Client: The target is an acylphosphatase from a Chloroflexota bacterium: MKIVSILINGKVQGVGFRAFVLGCANSRGLIGWVKNLRDGRVNIVAGGSEHDLDVFLAAVKSGPPGSKVNHIIVDEVQYDERLNNGLQNFVVVGR

The starting antibody Fv, with heavy (HC) and light (LC) chains each numbered sequentially, is: VH: EVQLVESGGGLVQPGGSLRLSCAASGFLVSRYAISWVRQAPGKGLEWVASISLDGSSTDYADSVKGRFTISADTSKNTAYLQMNSLRAEDTAVYYCARSYSLGSPFTLWGQGTLVTVSS VL: DIQMTQSPSSLSASVGDRVTITCRASQDIRYGLAWYQQKPGKAPKLLIYSADYPRSGVPSRFSGSGSGTDFTLTISSLQPEDFATYYCQQDDKKPPTFGQGTKVEIK

Here is the predicted structure of the unmutated complex.
């Protein structure tokens, strides 16, 4: 299982972005989470196969209608607290 | 192994041309943005050009517009920088670099190739 | 173009020192700032992205902070392998622009 941390800038809060991400992750069977950051960015952590993560990332780059992804960075990580403490699904974190 | 390898640098006279290559391995150039960033001897970093195949987009620094052309060949997994009408101020180490999209930070860099423009 | 000004241009420090490098943008770039480390004869390496996110594998002694126009890279306890030149780069507006660099040398 590969784990990635994704940071997204743009018009990505208040536009249904996290719900969109949840749908994309569920369709690929990914585990992880998405949250809004206080500064207007969105952070995603996702775990799954390399192929499923590639399909997921392509969808996230497009975003839902009304959003604008200005830039995105993906970082492969070895540890995430939620995933390593037994998270088995994909969840939206916070409000 | 994920890497970028530049080639094609060398010595050229003012007004001459060179073509730089940036060969990628371990990932598909079609999925990323590829940029050229140069560094004159003893100086800082200067962005030169970028290409994104996802968005069919290229962009250039004002100092090289009309003289340099960035391109990519997905069948060879390689990006190119065609440099024409070279000037002494183009002398630098040229790095290729990868980012996840245009305007994003450079997450992977090649080793660089030296271009010297001198009489 | 957005001008990026680093301070200081160079510094000398001892192993174990806390080192602080600043970067000022000529316009508001929000959090669109990256920090790179470059050793002689080598390509730059991305250390910090989006002002304060460390790249995976970057030692915890490296941290970034700031937003808007004023940004800081901090090395909490300098190590022998940290003697290098550090560059900031804004990625909020076209074209991407770099600071002039800060050389960190052994005292």
């Amino acid at each position: 299982m590969k784990i990635v941390s994704i940071l997204i800038n743009g018009k990505v809060q208040g536009v249904g972005f996290r719900a969109f991400v949840l749908g994309c992750a569920n369709s690929r069977g990914l585990i992880g989470w998405v949250k809004n950051l206080r500064d207007g960015r969105v952070n995603i952590v996702a775990g799954g196969s390399e192929h499923d993560l590639d399909v997921f990332l392509a969808a996230v780059k497009s975003g839902p209608p009304g959003s604008k992804v200005n830039h995105i960075i993906v970082d492969e990580v070895q540890y995430d607290e939620r995933l390593n403490n037994g998270l088995q699904n994909f969840v939206v974190v916070g409000r | 192994e994920v890497q970028l390898v530049e080639s094609g640098g060398g010595l050229v006279q003012p007004g001459g041309s060179l073509r730089l290559s940036c060969a990628a391995s371990g990932f598909l150039v079609s999925r990323y943005a590829i940029s050229w960033v140069r560094q004159a001897p003893g100086k800082g970093l200067e962005w030169v050009a970028s290409i994104s195949l996802d968005g069919s987009s290229t962009d250039y620094a004002d100092s090289v517009k009309g003289r340099f052309t960035i391109s990519a060949d997905t069948s060879k997994n390689t990006a190119y920088l065609q440099m024409n009408s070279l000037r002494a101020e183009d002398t630098a180490v040229y790095y290729c670099a990868r980012s996840y999209s245009l305007g994003s930070p450079f997450t992977l860099w090649g080793q660089g190739t030296l271009v010297t423009v001198s009489s | 173009d957005i001008q990026m000004t680093q301070s200081p241009s160079s510094l000398s420090a001892s192993v174990g020192d806390r080192v602080t490098i600043t970067c000022r943008a000529s316009q508001d770039i929000r959090y669109g700032l990256a920090w790179y480390q470059q050793k002689p004869g080598k390509a730059p390496k991305l250390l910090i992205y989006s002002a304060d996110y460390p790249r995976s594998g970057v030692p915890s002694r490296f941290s970034g902070s700031g937003s808007g126009t004023d940004f800081t890279l901090t090395i909490s306890s300098l190590q022998p392998e940290d003697f290098a030149t550090y560059y900031c780069q804004q990625d909020d507006k076209k074209p991407p622009t770099f600071g002039q660099g800060t050389k960190v040398e052994i005292k």

Consultant: All structures here, and all judgments of whether a mutation strengthens, weakens or preserves binding, are computed rather than measured.

Client: What does HC p.Arg31Lys do in CDR-H1?

Consultant: It is predicted to be very harmful. HC Arg31 hydrogen-bonds through its backbone to target Lys61, but the lysine variant has no reliable pose. Lysine keeps both backbone and charge, so that contact doesn't explain the loss.

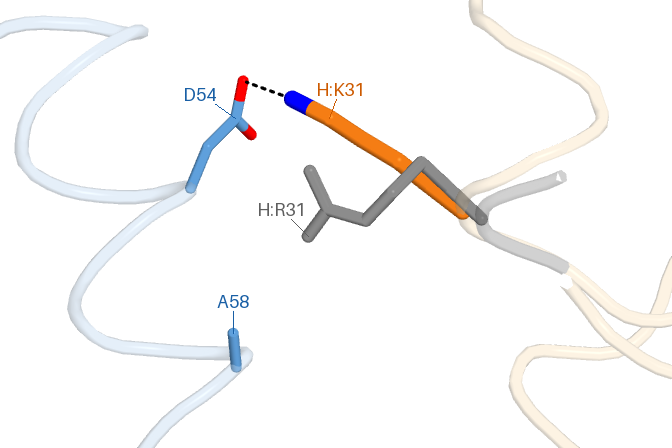
HC p.Arg31Lys with target Asp54 and Ala58; in close-ups, old side chains are gray, new ones orange and target residues blue. Here and below, any dashes link polar atoms that lie close in one sampled model; a bond that most other predictions lack is treated as absent in the text.

Client: How about HC p.Ser104Asn with HC p.Thr107Asn, in CDR-H3?

Consultant: The pair is predicted to be very helpful and enters the working design. HC Ser104 hydrogen-bonds to the backbone of target Ile72; asparagine reaches that of Val74 too and rests against Ile73. An amide, both donor and acceptor, suits an exposed strand backbone. HC position 107 loses its Ile73 contact. The pose also shifts, breaking bonds to target Lys61 and pairing HC Arg31 with target Glu50. Neither mutation can be credited alone.

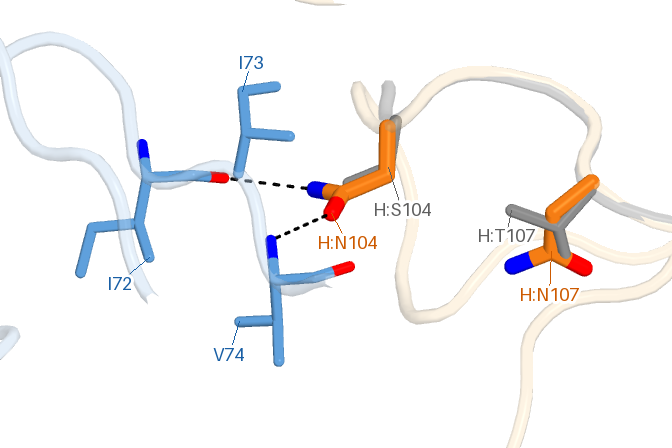
HC p.Ser104Asn and p.Thr107Asn with target Ile72, Ile73 and Val74, the old binder laid onto the new pose.

Client: And LC p.Gly32Tyr in CDR-L1?

Consultant: That is predicted to be very harmful. The glycine just grazes target His71, and with tyrosine no dependable pose emerges. There may be no room for a ring.

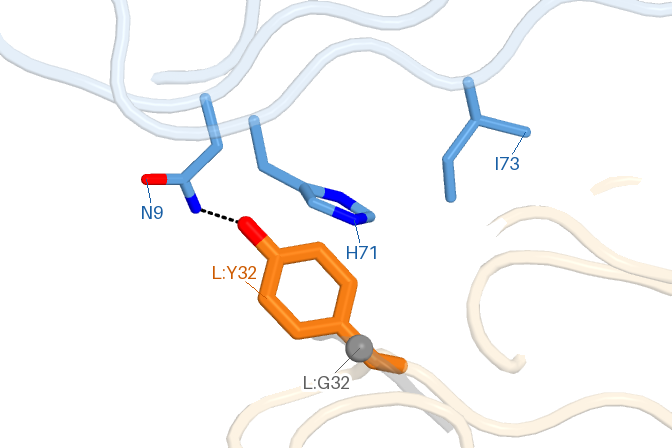
LC p.Gly32Tyr with target Asn9, His71 and Ile73.

Client: What about LC p.Ser56Phe in CDR-L2?

Consultant: It too is predicted to be very harmful. The serine has no lasting target contact, whereas phenylalanine lies against target Val77, Gln78 and Tyr79. LC Tyr49 loses a hydrogen bond to target Asp75, though other bonds form, so the contacts don't account for so large a drop.

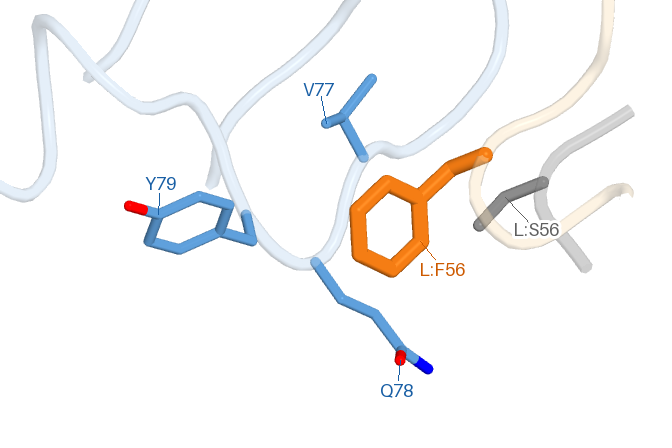
LC p.Ser56Phe with target Val77, Gln78 and Tyr79.

Client: In the same loop, LC p.Tyr53Phe?

Consultant: This is predicted to be helpful, and the working design takes it. Tyrosine touches target Leu7, while phenylalanine also meets Leu37 and Asn43. Without the hydroxyl, the ring probably settles better on this leucine patch.

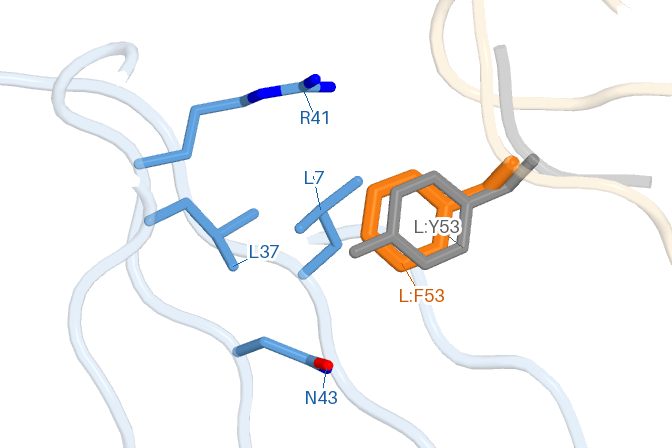
LC p.Tyr53Phe with target Leu7, Leu37, Arg41 and Asn43.

Client: What happens with HC p.Gly103Arg in CDR-H3?

Consultant: The variant is predicted to be helpful and becomes the working design. Arginine keeps glycine's backbone hydrogen bond to target His71, lies against that residue and bonds to the backbone of Asn70. That extra reach seems to outweigh HC Asn104 losing its packing on target Ile73.

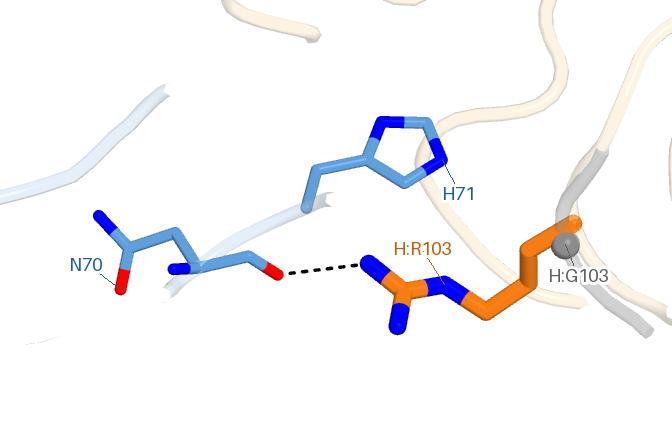
HC p.Gly103Arg with target Asn70 and His71.

Client: Further along that loop, HC p.Asn107Asp?

Consultant: It is predicted to be harmful. The neutral asparagine only brushes target Asp75. Aspartate puts a second negative charge close by, and repulsion is the likely cost.

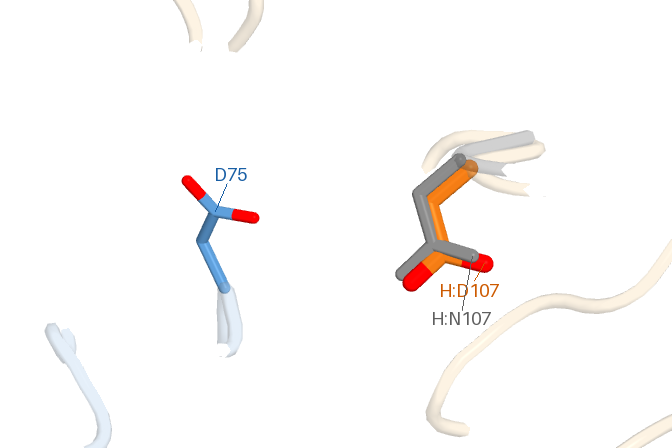
HC p.Asn107Asp with target Asp75.

Client: How does LC p.Gly32Arg fare?

Consultant: Arginine there is predicted to be very harmful. Where glycine skims target His71 and Ile73, it presses against His71 and hydrogen-bonds to it. But HC Arg103 loses its packing on that histidine and its bond to target Asn70, which suggests competition for space.

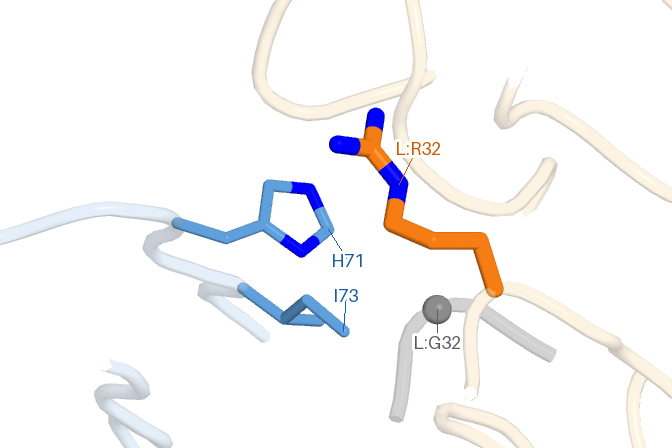
LC p.Gly32Arg with target His71 and Ile73.

Client: And LC p.Arg55Ser in CDR-L2?

Consultant: That is predicted to be harmless, with no real gain either, so the working design keeps arginine. The salt bridge to target Asp75 disappears, and serine makes no stable contact. The bridge apparently adds little, perhaps because water competes for both charges.

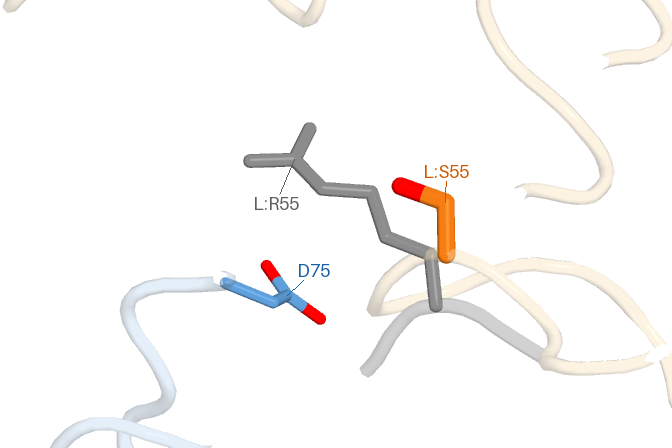
LC p.Arg55Ser with target Asp75.

Client: What of LC p.Phe53Pro?

Consultant: Proline is predicted to be very harmful. Phenylalanine covers target Leu7, Leu37 and Asn43, and without it the complex cannot be modelled with confidence. Proline removes the aromatic surface and restricts the backbone, and either could matter.

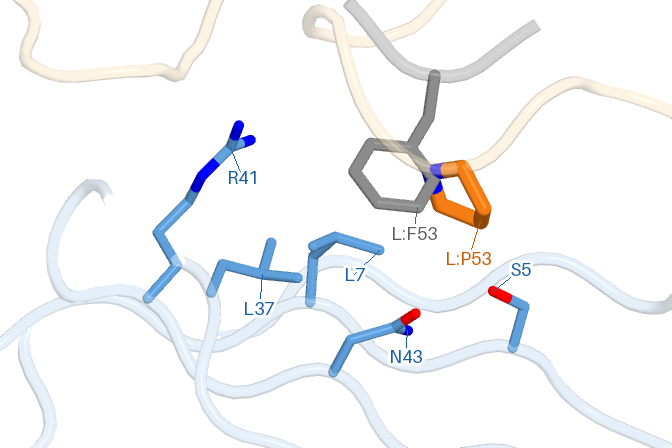
LC p.Phe53Pro with target Ser5, Leu7, Leu37, Arg41 and Asn43, the variant laid onto the earlier design's pose.

Client: In CDR-L1, what does LC p.Tyr31Ile do?

Consultant: It is predicted to be harmful. Tyrosine spans target Asn9, Asp39 and Arg41 and hydrogen-bonds to the Asp39 backbone. Isoleucine retains only the Arg41 contact, and is presumably too short and nonpolar to serve the rest of this polar patch.

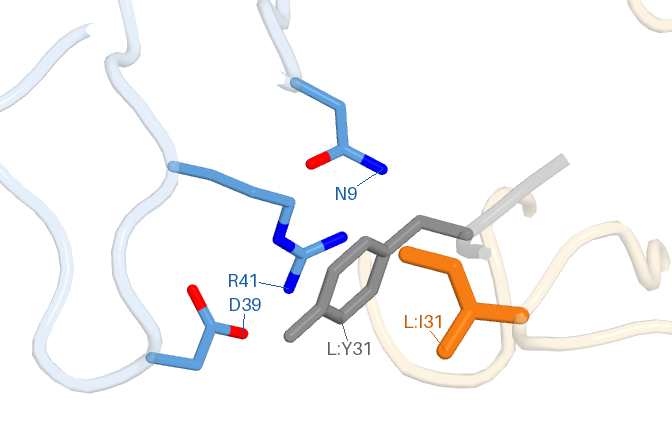
LC p.Tyr31Ile with target Asn9, Asp39 and Arg41.

Client: Suppose LC p.Tyr49Asn, in the framework, is combined with LC p.Phe53Tyr?

Consultant: The combination is predicted to be very harmful. LC position 49 trades contact with target Asp75 for Ile73. LC Tyr53 keeps target Leu7 and hydrogen-bonds to Ser5, but gives up Leu37 and Asn43. That reverses an earlier gain, though the asparagine's own share is not isolated.

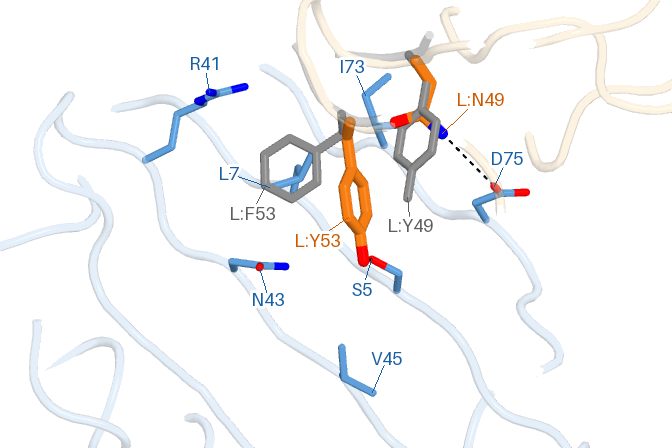
LC p.Phe53Tyr and p.Tyr49Asn with target Ser5, Leu7, Arg41, Asn43, Val45, Ile73 and Asp75.

Client: What about LC p.Gly32Gln?

Consultant: Glutamine is predicted to be very harmful. It turns glycine's faint contact into packing and a hydrogen bond with target His71, yet HC Arg103 and LC Arg30 both lose contacts with target Asn70. Since glutamine is neutral, size looks a likelier problem here than charge.

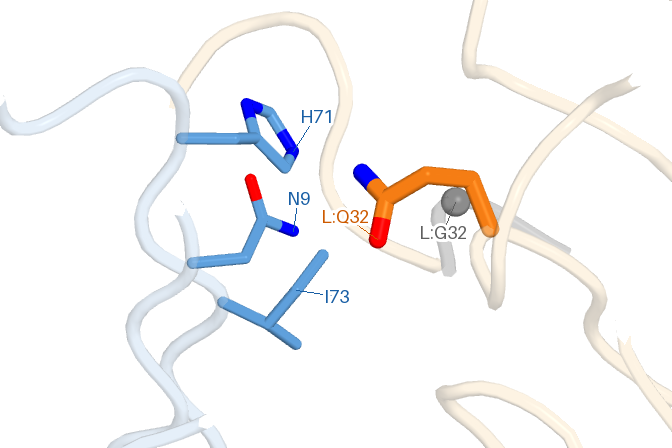
LC p.Gly32Gln with target Asn9, His71 and Ile73.

Client: And LC p.Ser56Leu?

Consultant: This variant is predicted to be very harmful. Serine now sits at the fringe of target Val77 and Gln78, while leucine packs against Ser5 and Val77. Several HC contacts rearrange, and HC Arg103 loses its bond to target Asn70. As with phenylalanine, a bulky hydrophobic group at this edge may disturb how the antibody sits.

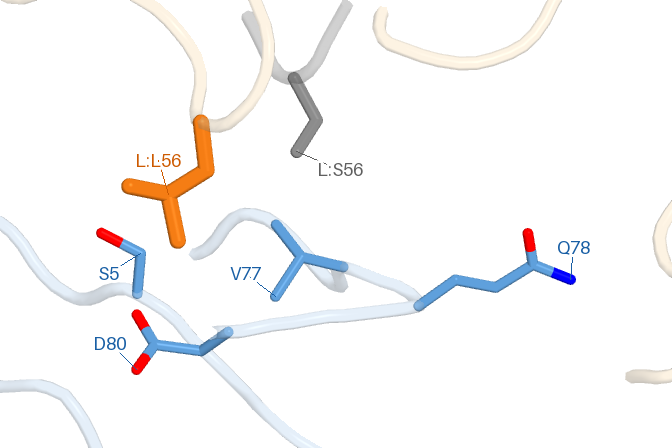
LC p.Ser56Leu with target Ser5, Val77, Gln78 and Asp80.

Client: How do HC p.Arg103Asn and HC p.Asn104Ser do together?

Consultant: They are predicted to be very harmful, and no trustworthy pose results. The working design's arginine and asparagine hydrogen-bond to target Asn70, His71, Ile72 and Val74. Shortening both plausibly loosens that hold on the strand, but their effects can't be separated.

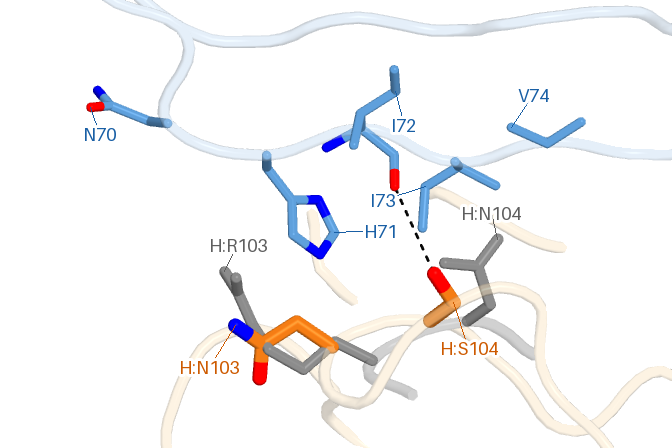
HC p.Arg103Asn and p.Asn104Ser with target Asn70, His71, Ile72, Ile73 and Val74.

Client: What about LC p.Tyr31Leu with LC p.Asp91Gly, the latter in CDR-L3?

Consultant: That pairing is predicted to be very harmful. Leucine, like isoleucine, keeps target Arg41 but loses Asn9 and Asp39. Glycine loses the backbone hydrogen bond between LC Asp91 and target His71, perhaps by making the loop more flexible. Either mutation or both could be responsible.

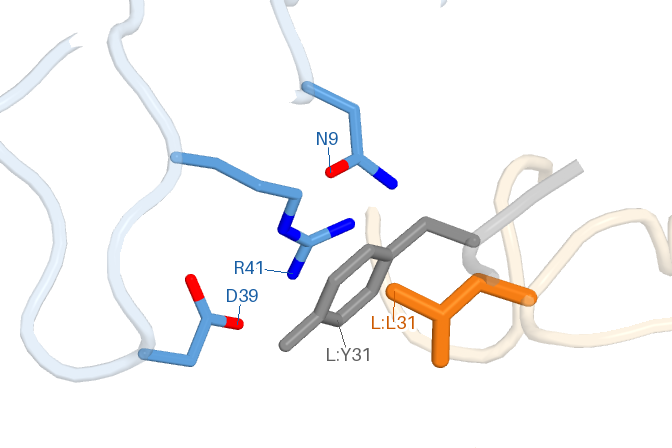
LC p.Tyr31Leu with target Asn9, Asp39 and Arg41.

Client: In CDR-L2, LC p.Ser50Tyr?

Consultant: Tyrosine is predicted to be very harmful. Serine touches target Leu7 and holds Arg41 with two hydrogen bonds. The ring adds packing on Arg41, His71 and Ile73, but only the backbone bond survives. A small polar side chain probably fits this enclosed spot better.

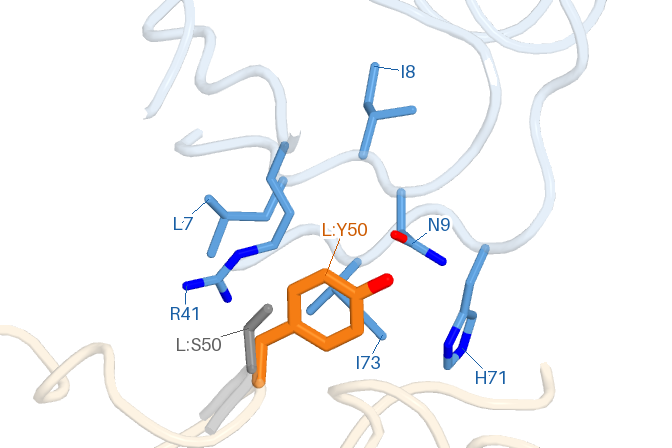
LC p.Ser50Tyr with target Leu7, Ile8, Asn9, Arg41, His71 and Ile73.

Client: And LC p.Gly32Asn?

Consultant: It is predicted to be very harmful. Asparagine packs against target His71 and hydrogen-bonds to it, which glycine doesn't, but HC Arg103 and LC Arg30 again lose target Asn70. Even a modest side chain seems to crowd this site.

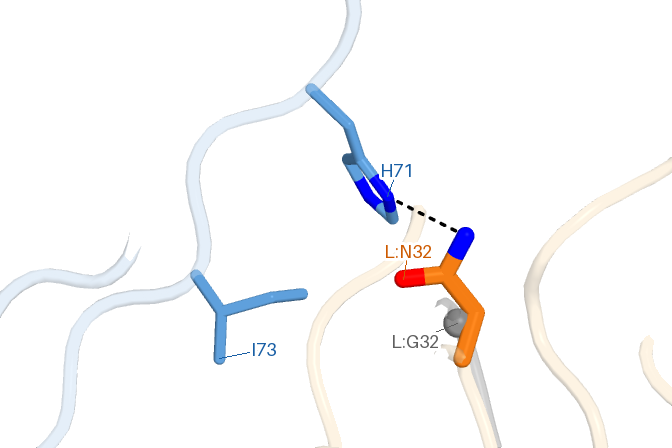
LC p.Gly32Asn with target His71 and Ile73.

Client: Which design comes out best overall?

Consultant: The one carrying HC p.Gly103Arg, p.Ser104Asn and p.Thr107Asn with LC p.Tyr53Phe. It is predicted to bind far better than the starting antibody, with a confidently modelled interface.

Its sequence is: VH: EVQLVESGGGLVQPGGSLRLSCAASGFLVSRYAISWVRQAPGKGLEWVASISLDGSSTDYADSVKGRFTISADTSKNTAYLQMNSLRAEDTAVYYCARSYSLRNPFNLWGQGTLVTVSS VL: DIQMTQSPSSLSASVGDRVTITCRASQDIRYGLAWYQQKPGKAPKLLIYSADFPRSGVPSRFSGSGSGTDFTLTISSLQPEDFATYYCQQDDKKPPTFGQGTKVEIK

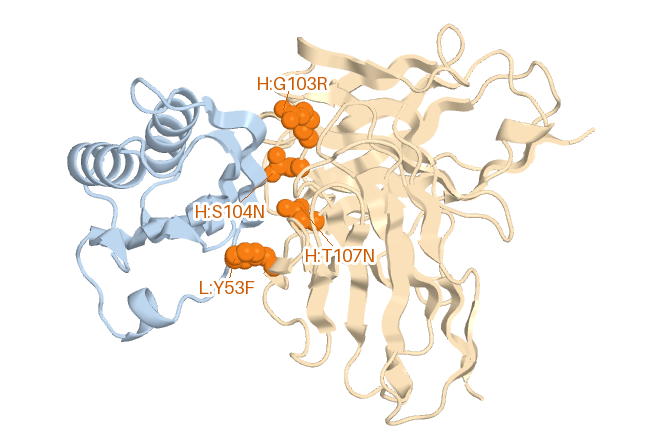
The whole final complex, with the target pale blue, the binder pale orange and side chains that differ from the start as orange spheres.

Client: So what does this target want from a binder?

Consultant: The predictions favor hydrogen bonds along the target strand from Asn70 to Val74, supplied by a long donor at HC Arg103 and an amide at HC Asn104, with HC Pro105 and Tyr100 packing alongside. They favor a nonpolar aromatic ring at LC 53 over target Leu7 and Leu37, and tyrosine at LC 31 across target Asn9, Asp39 and Arg41. Target Arg41 is also held by the small polar LC Ser50 and by LC Asp52. At HC 31 they prefer arginine to lysine; in the final model it forms salt bridges with target Glu50 and Asp54. The bridge from LC Arg55 appears dispensable.

They disfavor all tested replacements for LC Gly32, bulky hydrophobic groups at LC 56, tyrosine at LC 50, proline at LC 53 and a negative charge at HC 107 beside target Asp75. Here, a side chain that gains contacts of its own is often predicted to weaken binding, so check what its neighbours lose.